Engineer: The target is a protein adenylyltransferase from Advenella: MAKYSSSPDSYVYPGTDVLINKEGIKDAATLCIAESNSYLFASAALKAHPVKGNFDFNHLQQIHQRLFGDLYEWAGQARTVDISKGTSRFANHQYIEQSARQLLRQLQDENYLRDQQADTISERAAHYLGELNAIHPFRDGNGRATRHFIGQLVKEAGYAIQWENISQQQMTDAAILSFHGDVSELASLIKDNLKALTVRK

The starting design is an 87-residue minibinder: MDKLRRLLKRDLYFLYKEFVEENPDEKEEEYLEIVLEIVRNGLDKIKDEKEKKKYVEVALEAYIEIQKQFGVPVKEENIERFKKLLE

In silico complex, binder last:
């Protein structure tokens, strides 16, 4: 569960850093376990039955809903507060939908990265991953939802990103660079862990 | 722990239904491997040894209950795999 700064923050129980949730869990350690369990089960189910969509913002929202909807009423909804992490200030909440739609229209114009070579896939996937990270549309769970979205996009373009071979520290370092406009580390991480898929029916 | 028990049962039920029910012969072992890995990850977040034992007991009870709901016998060897998470 990622830590964000927000003021005021209507998403947490008063006087705490604990996200308001459907089960009324107010203990941070208990919620951490419950969310981790719920996410991992939802992630497995999502892999078996992917969201059907056109990789627009609604598609990303549906992924987030599938992953976090069992615990959070706000799952799948753009946040209504501004958030930051360290020195990274994410998109103003009033512009989340506009920014996401504009970005993902660009993806449509690139034909969802289909018919592209591995190097191009890696560079463009890193671009969209980094830009979605800079928007950070949800109160929490942005990284996990974005990786699922990009993973599905790339899979439908003929490649699998092996996220399990990329450490949390590598992702954090690359995400920090991408936030400052340098996607080269994200692109390298994806390229080094990209597997061409055999087409199957 | 009561909330974790309820949520774990719910998660196990829906995963079985979505992942295993239509292909049980192919998916039962893969399902159990997913469940055990998730329980192990949860154990890593618990510091107290008594709470770790309780958590594994809760997870095993949930697994048995869900297998019974879907009419699947629980093998003794698979029960032992939960107990081995405490080693």
């Amino acid at each position: 569960m990622a830590k964000y700064s927000s003021s005021p923050d209507s998403y947490v129980y008063p006087g705490t850093d604990v996200l308001i949730n459907k089960e009324g869990i107010k203990d941070a350690a208990t919620l951490c376990i419950a969310e981790s369990n719920s996410y991992l089960f939802a992630s497995a189910a999502l892999k078996a039955h992917p969201v059907k969509g056109n990789f627009d913002f609604n598609h990303l929202q549906q992924i987030h809903q599938r992953l976090f909807g069992d615990l959070y009423e706000w799952a799948g909804q753009a946040r209504t507060v501004d958030i930051s992490k360290g020195t990274s200030r994410f998109a103003n909440h009033q512009y989340i939908e506009q920014s996401a739609r504009q970005l993902l229209r660009q993806l449509q114009d690139e034909n969802y990265l289909r018919d592209q070579q591995a190097d191009t896939i890696s560079e463009r996937a890193a671009h969209y991953l980094g830009e979605l990270n800079a928007i950070h549309p949800f109160r929490d769970g942005n990284g996990r939802a974005t990786r699922h979205f990009i993973g599905q996009l790339v899979k439908e373009a003929g490649y699998a990103i092996q996220w399990e071979n990329i450490s949390q520290q590598q992702m954090t370092d690359a995400a920090i660079l991408s936030f400052h406009g340098d996607v080269s580390e994200l692109a390298s991480l994806i390229k080094d862990n990209l597997k061409a898929l055999t087409v199957r029916k | 722990m009561d909330k974790l028990r309820r949520l774990l049962k719910r998660d196990l039920y829906f995963l079985y239904k979505e992942f295993v029910e239509e292909n049980p012969d192919e998916k039962e072992e893969e399902y159990l491997e997913i469940v055990l890995e998730i329980v192990r990850n949860g154990l890593d977040k618990i510091k107290d040894e008594k709470e770790k034992k309780k958590y594994v007991e809760v997870a095993l009870e949930a697994y048995i209950e869900i297998q019974k709901q879907f009419g699947v016998p629980v093998k003794e060897e698979n029960i032992e795999r939960f107990k081995k998470l405490l080693e």

Analyst: All the structures and binding effects we discuss are computed predictions, and none has been measured.

Engineer: What does Y55->F do in the binder's third helix?

Analyst: It is predicted to be severely damaging. In the starting design, our reference, Y55 rests against the target's I33 and hydrogen-bonds to its N37. The mutant cannot be placed on the target with confidence. Phenylalanine keeps the ring and lacks only the hydroxyl, which suggests that the bond to N37 is an important anchor.

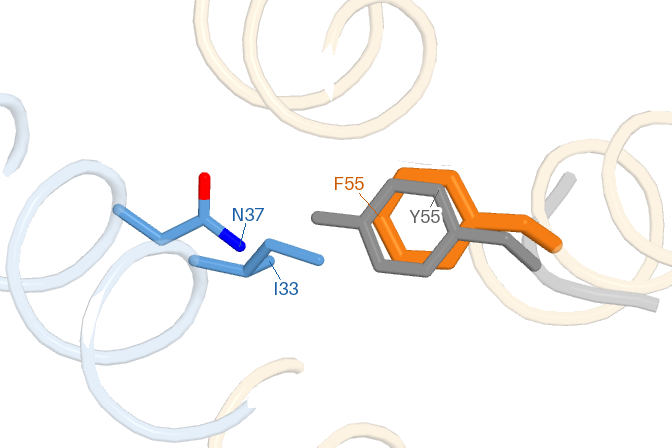
Y55->F beside target I33 and N37, with the old side chain in gray, the new one in orange and target residues in blue. These views use one predicted model apiece and draw its polar contacts as dashes; the text counts only contacts that most of the models share.

Engineer: And D11->P, in the first helix?

Analyst: The predicted effect is strongly negative. D11 lies against target F41, with its negative charge near target D70. Proline removes that charge, but it cannot donate a backbone hydrogen bond and probably distorts the helix. No reliable binding geometry emerges.

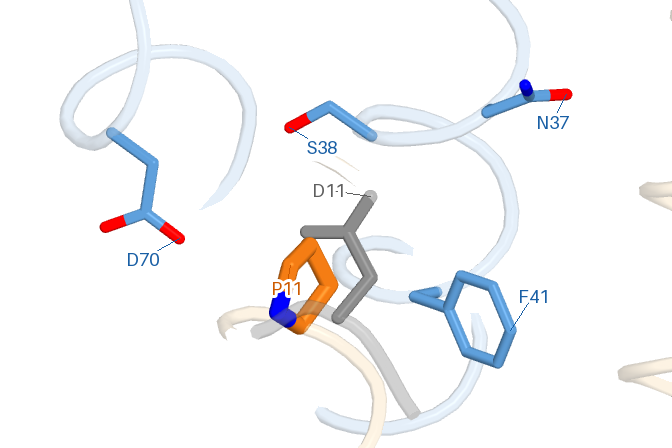
D11->P with target N37, S38, F41 and D70.

Engineer: What about K3->G, near the start of that helix?

Analyst: This mutant is expected to be a weaker binder. K3 hydrogen-bonds to the backbone of the target's loop residues E23 and G24, whereas glycine only grazes the loop. Binder R6 picks up a bond to the E23 backbone, but binder L4 loses target T30 and binder I34 loses target A44. In this setting, the lysine seems to help seat the helix.

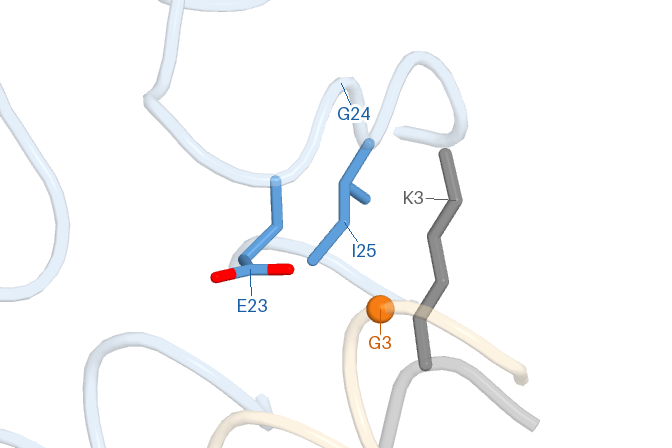
K3->G beside target E23, G24 and I25.

Engineer: How does L7->T/I46->T fare?

Analyst: It is expected to reduce affinity sharply. In the reference, L7 in the first helix leans on target E23, and I46, in a loop, covers target I33. The mutant has no dependable docked structure. Smaller, more polar threonines may cover these surfaces poorly, though either replacement could be responsible.

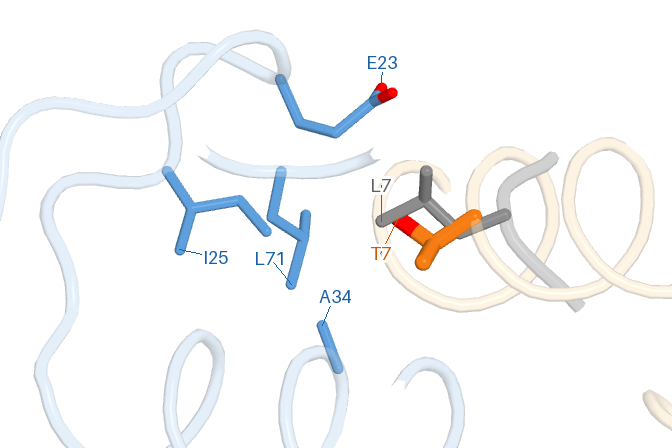
L7->T with target E23, I25, A34 and L71.

Engineer: Take K3->L/L8->Q, both in the first helix.

Analyst: That pair is predicted to be very damaging. Leucine cannot make K3's side-chain hydrogen bonds to the target loop, and glutamine puts a polar group where L8 brushes target N37 and F41. The mutant's placement is too uncertain to read new contacts from, and the two effects cannot be separated.

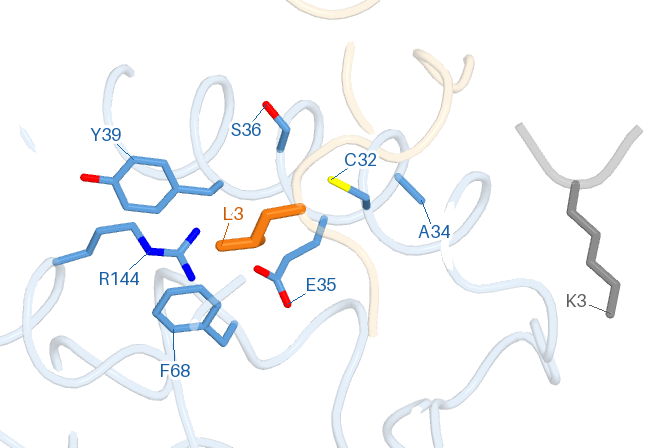
K3->L, with the mutant laid onto the earlier design's pose, near target residues including C32, A34, E35 and S36.

Engineer: What happens with Y13->Q, further along that helix?

Analyst: It is predicted to be advantageous, and this mutant becomes the reference. Neither tyrosine nor glutamine keeps up a contact with the target. Nearby, binder F14 gains contact with target A45, while binder R10 loses a hydrogen bond to the backbone of target D70. The benefit may be indirect, since the contacts don't clearly explain it.

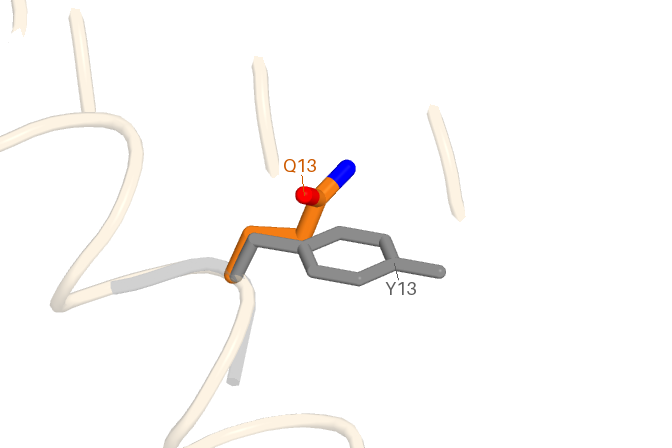
Y13->Q, with no target residue close enough to be drawn.

Engineer: With Q13 in place, what about K3->R/K45->L?

Analyst: The predicted effect is negative. Arginine preserves the bonds to the backbone of target E23 and G24 and adds contact with I25. In the binder's second helix, K45 lies across target C32, I33 and S36, and leucine keeps C32 and I33 but loses S36. That could be the cost, although neither replacement is tested alone.

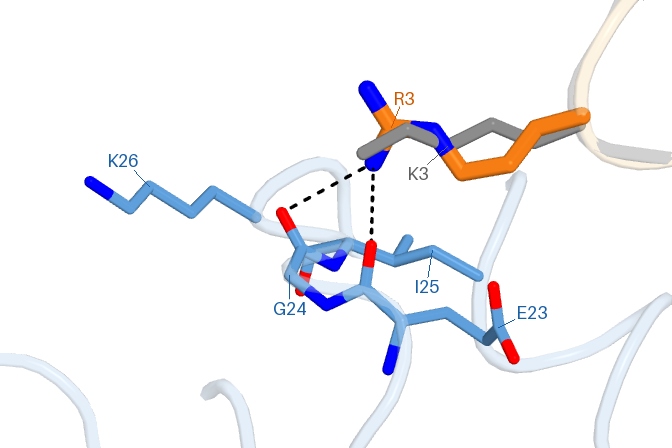
K3->R with target E23, G24, I25 and K26.

Engineer: And D11->G/F14->H, in the middle of the first helix?

Analyst: This is expected to enhance affinity greatly, so both replacements join Q13 in the reference. Their own contacts actually shrink: G11 only skims target F41, and H14 only skims target A45. Elsewhere, binder K3 settles against target E23 and I25, and binder L7 reaches target L71, while binder F19 and I34 lose their hold on target A48 and A44.

Removing the aspartate may relieve repulsion from target D70 without the kink a proline would impose, and smaller side chains may let the helix sit differently. Neither replacement can take the credit alone.

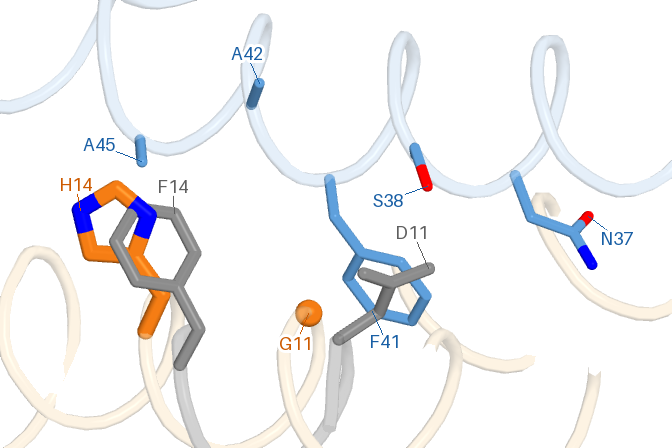
D11->G/F14->H with target N37, S38, F41, A42 and A45.

Engineer: What does I34->L/Y55->E do, in the second and third helices?

Analyst: A much weaker binder is expected, with no trustworthy arrangement on the target. Binder I34 has only a marginal contact with target A44 by now. Glutamate at 55 removes the ring that covers target I33, along with the hydroxyl that bonds to N37. That fits the earlier result at 55, though L34 may contribute.

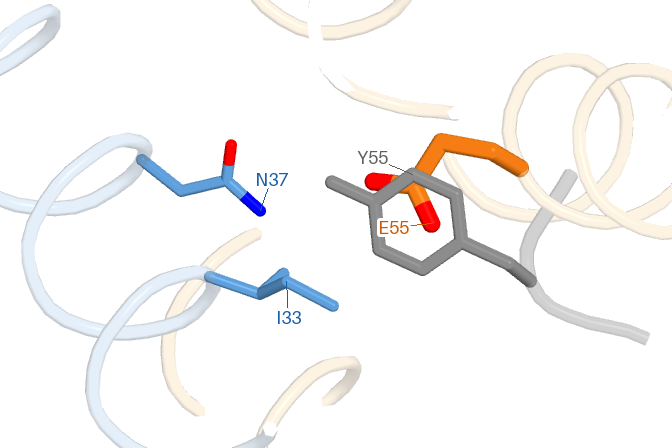
Y55->E beside target I33 and N37.

Engineer: How about K3->G/L7->A?

Analyst: It is predicted to be tolerated, with essentially no change, so the reference stays. G3 gives up the bonds to the target loop, and A7 loses L7's close fit against target E23 and L71. Binder L4 and K45 also lose target T30 and C32. However, binder R6 bonds to the backbone of target E23, and binder H14 to target D70, which may compensate. K3->G is damaging in the starting design, so the need for lysine apparently depends on context.

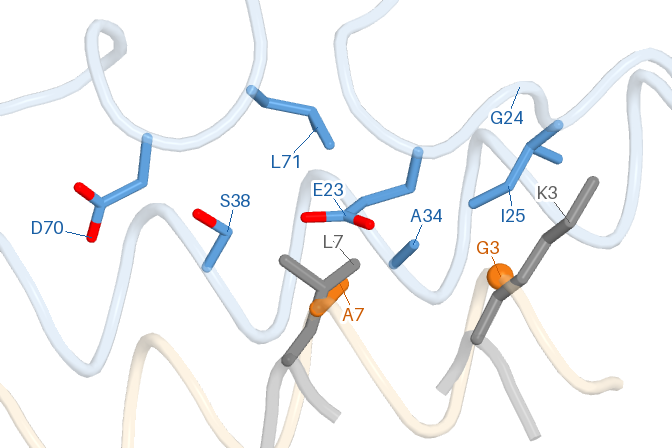
K3->G/L7->A with target residues including E23, G24, I25, A34 and L71.

Engineer: What about L15->T, in the first helix?

Analyst: That replacement is expected to reduce affinity. L15 fills a nonpolar patch formed by target F41, A44 and A45. Threonine trades that packing for a hydrogen bond to the F41 backbone, which seems poor compensation for the lost hydrophobic coverage.

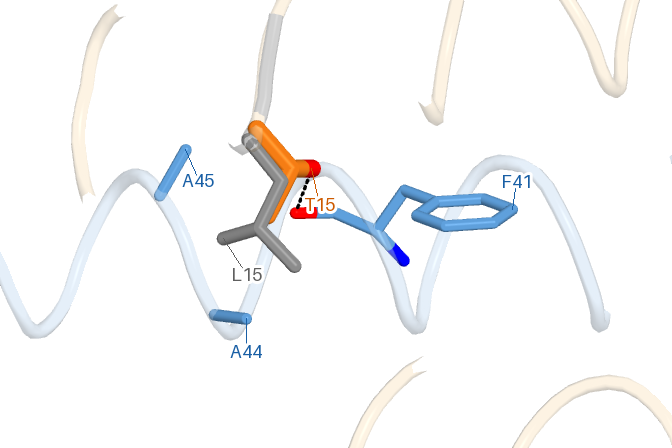
L15->T with target F41, A44 and A45.

Engineer: And reversing a charge in the second helix, with R40->E?

Analyst: The predicted effect is neutral, and the reference keeps R40. Neither side chain has a lasting contact with the target, which probably explains why the charge matters so little here.

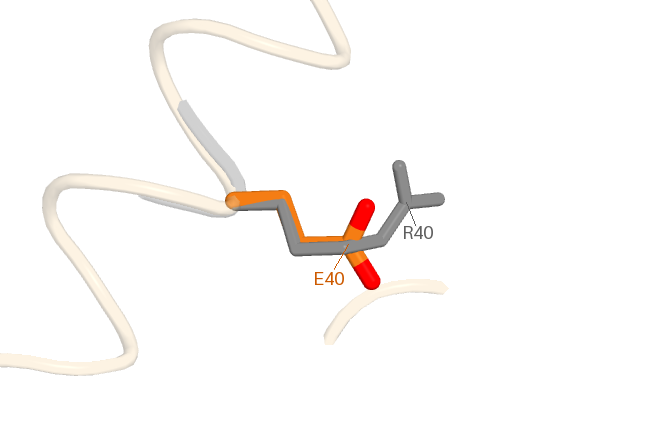
R40->E, with no target residue near enough to show.

Engineer: What comes of R10->K/I38->L?

Analyst: It is predicted to be highly damaging. R10 forms a salt bridge with target E23 and lies against target D70, while lysine bridges to D70 instead and lets go of E23. In the second helix, L38 touches the same target residues as I38: N37, L40 and F41.

Other contacts disappear, namely binder L8 with target N37, binder L15 with target A45, and binder N41's hydrogen bond to target S36. Either the switched salt bridge or leucine's different branching could unsettle the fit, even though both replacements look conservative.

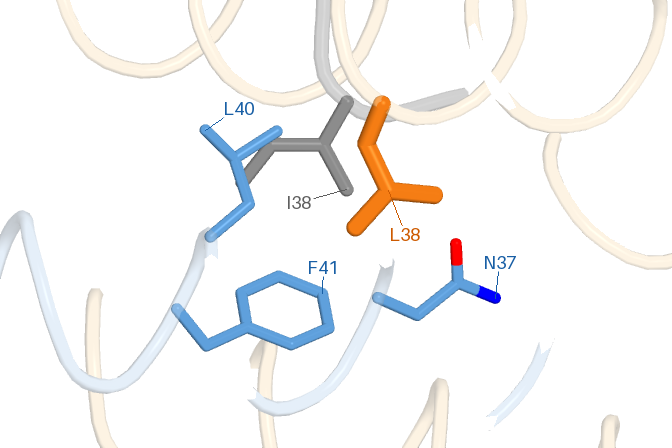
I38->L with target N37, L40 and F41.

Engineer: And L12->V/E18->R, in the first helix?

Analyst: The predicted effect is negative, and large. Valine still meets target F41, as L12 does. E18 hydrogen-bonds to target H49 through both side chain and backbone. Arginine stays against target A45 and H49 but loses that bonding and brings a positive charge near target R66. Binder F19 regains target A48, to little apparent benefit. Lost bonds and repulsion are plausible causes, though the shorter valine may share the blame.

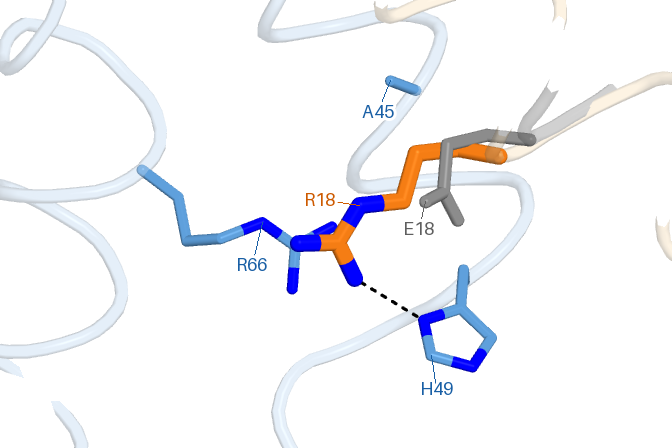
E18->R with target A45, H49 and R66.

Engineer: What does E18->P do alone?

Analyst: It is expected to give a weaker binder. Proline touches target H49 and keeps the backbone bond, but loses the side-chain bond and the contact with target A45. Binder I38 and Y55 also slip from target N37 and I33, while binder H14 gains a bond to target D70. Both replacements at 18 point to the value of glutamate's bond with H49, although proline may also strain the helix.

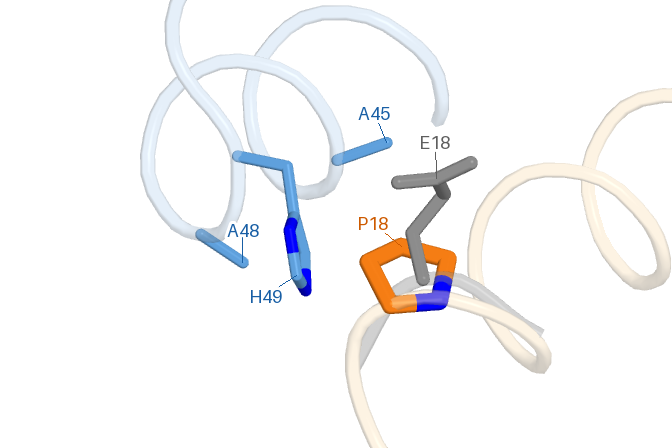
E18->P with target A45, A48 and H49.

Engineer: How does K3->I/I38->Q compare?

Analyst: Affinity is expected to fall steeply. I3 touches target I25 but makes no bonds to the loop backbone. Q38 keeps target F41 and reaches A44, while leaving N37 and L40. Binder L4 shifts from target T30, I33 and A34 to N37, and binder L8 and H14 gain contacts with target F41 and D70. Since this reference can lose K3 in another pairing, a polar amide on the L40 and F41 patch is a reasonable suspect, but it isn't isolated.

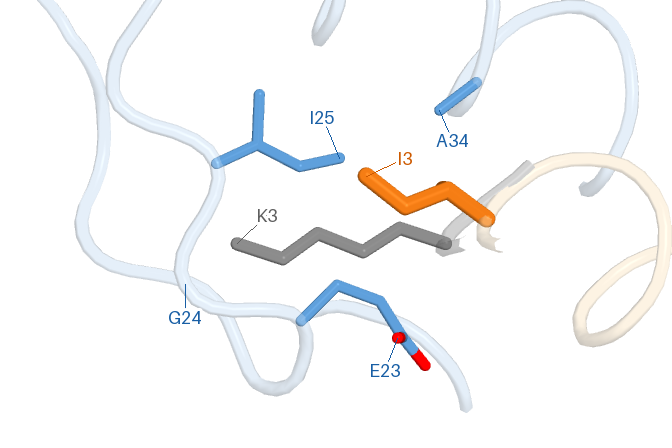
K3->I with target E23, G24, I25 and A34.

Engineer: What about L7->I/L8->M?

Analyst: The pair is predicted to be tolerated without a clear gain, so it isn't carried forward. I7 keeps target E23 and L71 and adds A34 and S38, while M8 moves from target N37 to F41. Binder R10 gains a salt bridge to target D70, and binder N41 loses its bond to target S36. These positions seem to accept other hydrophobic shapes, but extra contacts don't guarantee an improvement.

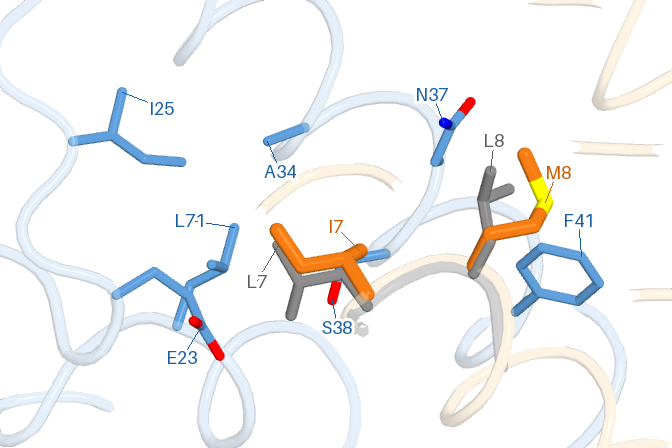
L7->I/L8->M with target residues including E23, A34, N37, S38, F41 and L71.

Engineer: And N23->E, in a binder loop?

Analyst: Predicted affinity is about the same, and the reference keeps N23. Neither asparagine nor glutamate engages the target consistently from this loop, so the new charge has no evident partner.

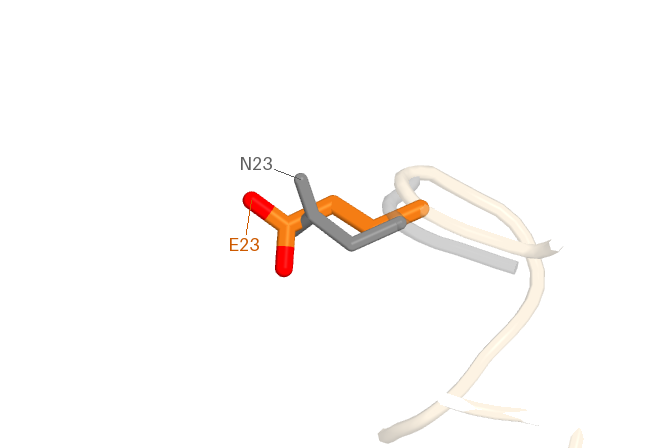
N23->E, with no target residue within drawing range.

Engineer: Which design comes out best overall?

Analyst: The one carrying D11->G/Y13->Q/F14->H. It has a confidently modelled interface and is expected to be a much stronger binder than the starting design.

Its sequence is: MDKLRRLLKRGLQHLYKEFVEENPDEKEEEYLEIVLEIVRNGLDKIKDEKEKKKYVEVALEAYIEIQKQFGVPVKEENIERFKKLLE

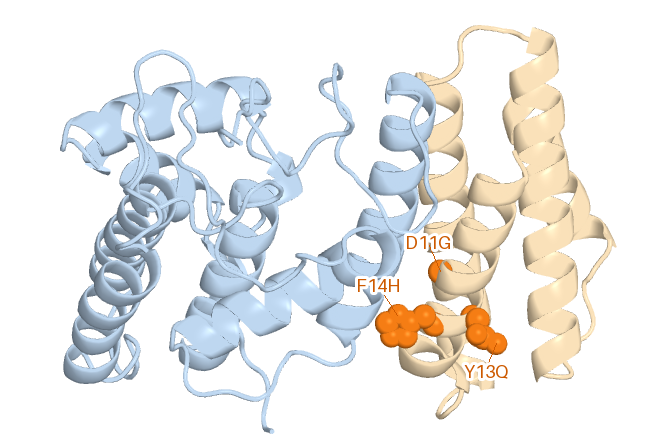
The final complex, with the target in pale blue, the binder in pale orange and side chains that differ from the start as orange spheres.

Engineer: So what does this target want from a binder?

Analyst: The predictions favor hydrophobic coverage of the target helix running from T30 to A45. Binder L4 and I46 meet target I33, and binder L12, L15 and I38 surround target F41. Leucine at 15 and tyrosine at 55 have the clearest support, the latter combining a ring against target I33 with a hydroxyl for target N37. Isoleucine at 38 looks safest, though it is only changed in pairs.

Around that core, the predictions favor specific polar partners: binder R6 and R10 for target E23, binder E18 for target H49, and binder N41 and K45 beside target S36. Binder K3 holds the target's loop backbone, but is dispensable in at least one context. Binder positions 7 and 8 accept other nonpolar side chains, and 23 and 40 tolerate glutamate. Glycine at 11 with histidine at 14 is favored as a pair, in a design with glutamine at 13.

They argue against proline in the first helix, polar replacements in the hydrophobic patch and loss of the Y55 hydroxyl. Like charges also look best avoided, whether an acid at binder position 11 near target D70 or a base at binder position 18 near target R66.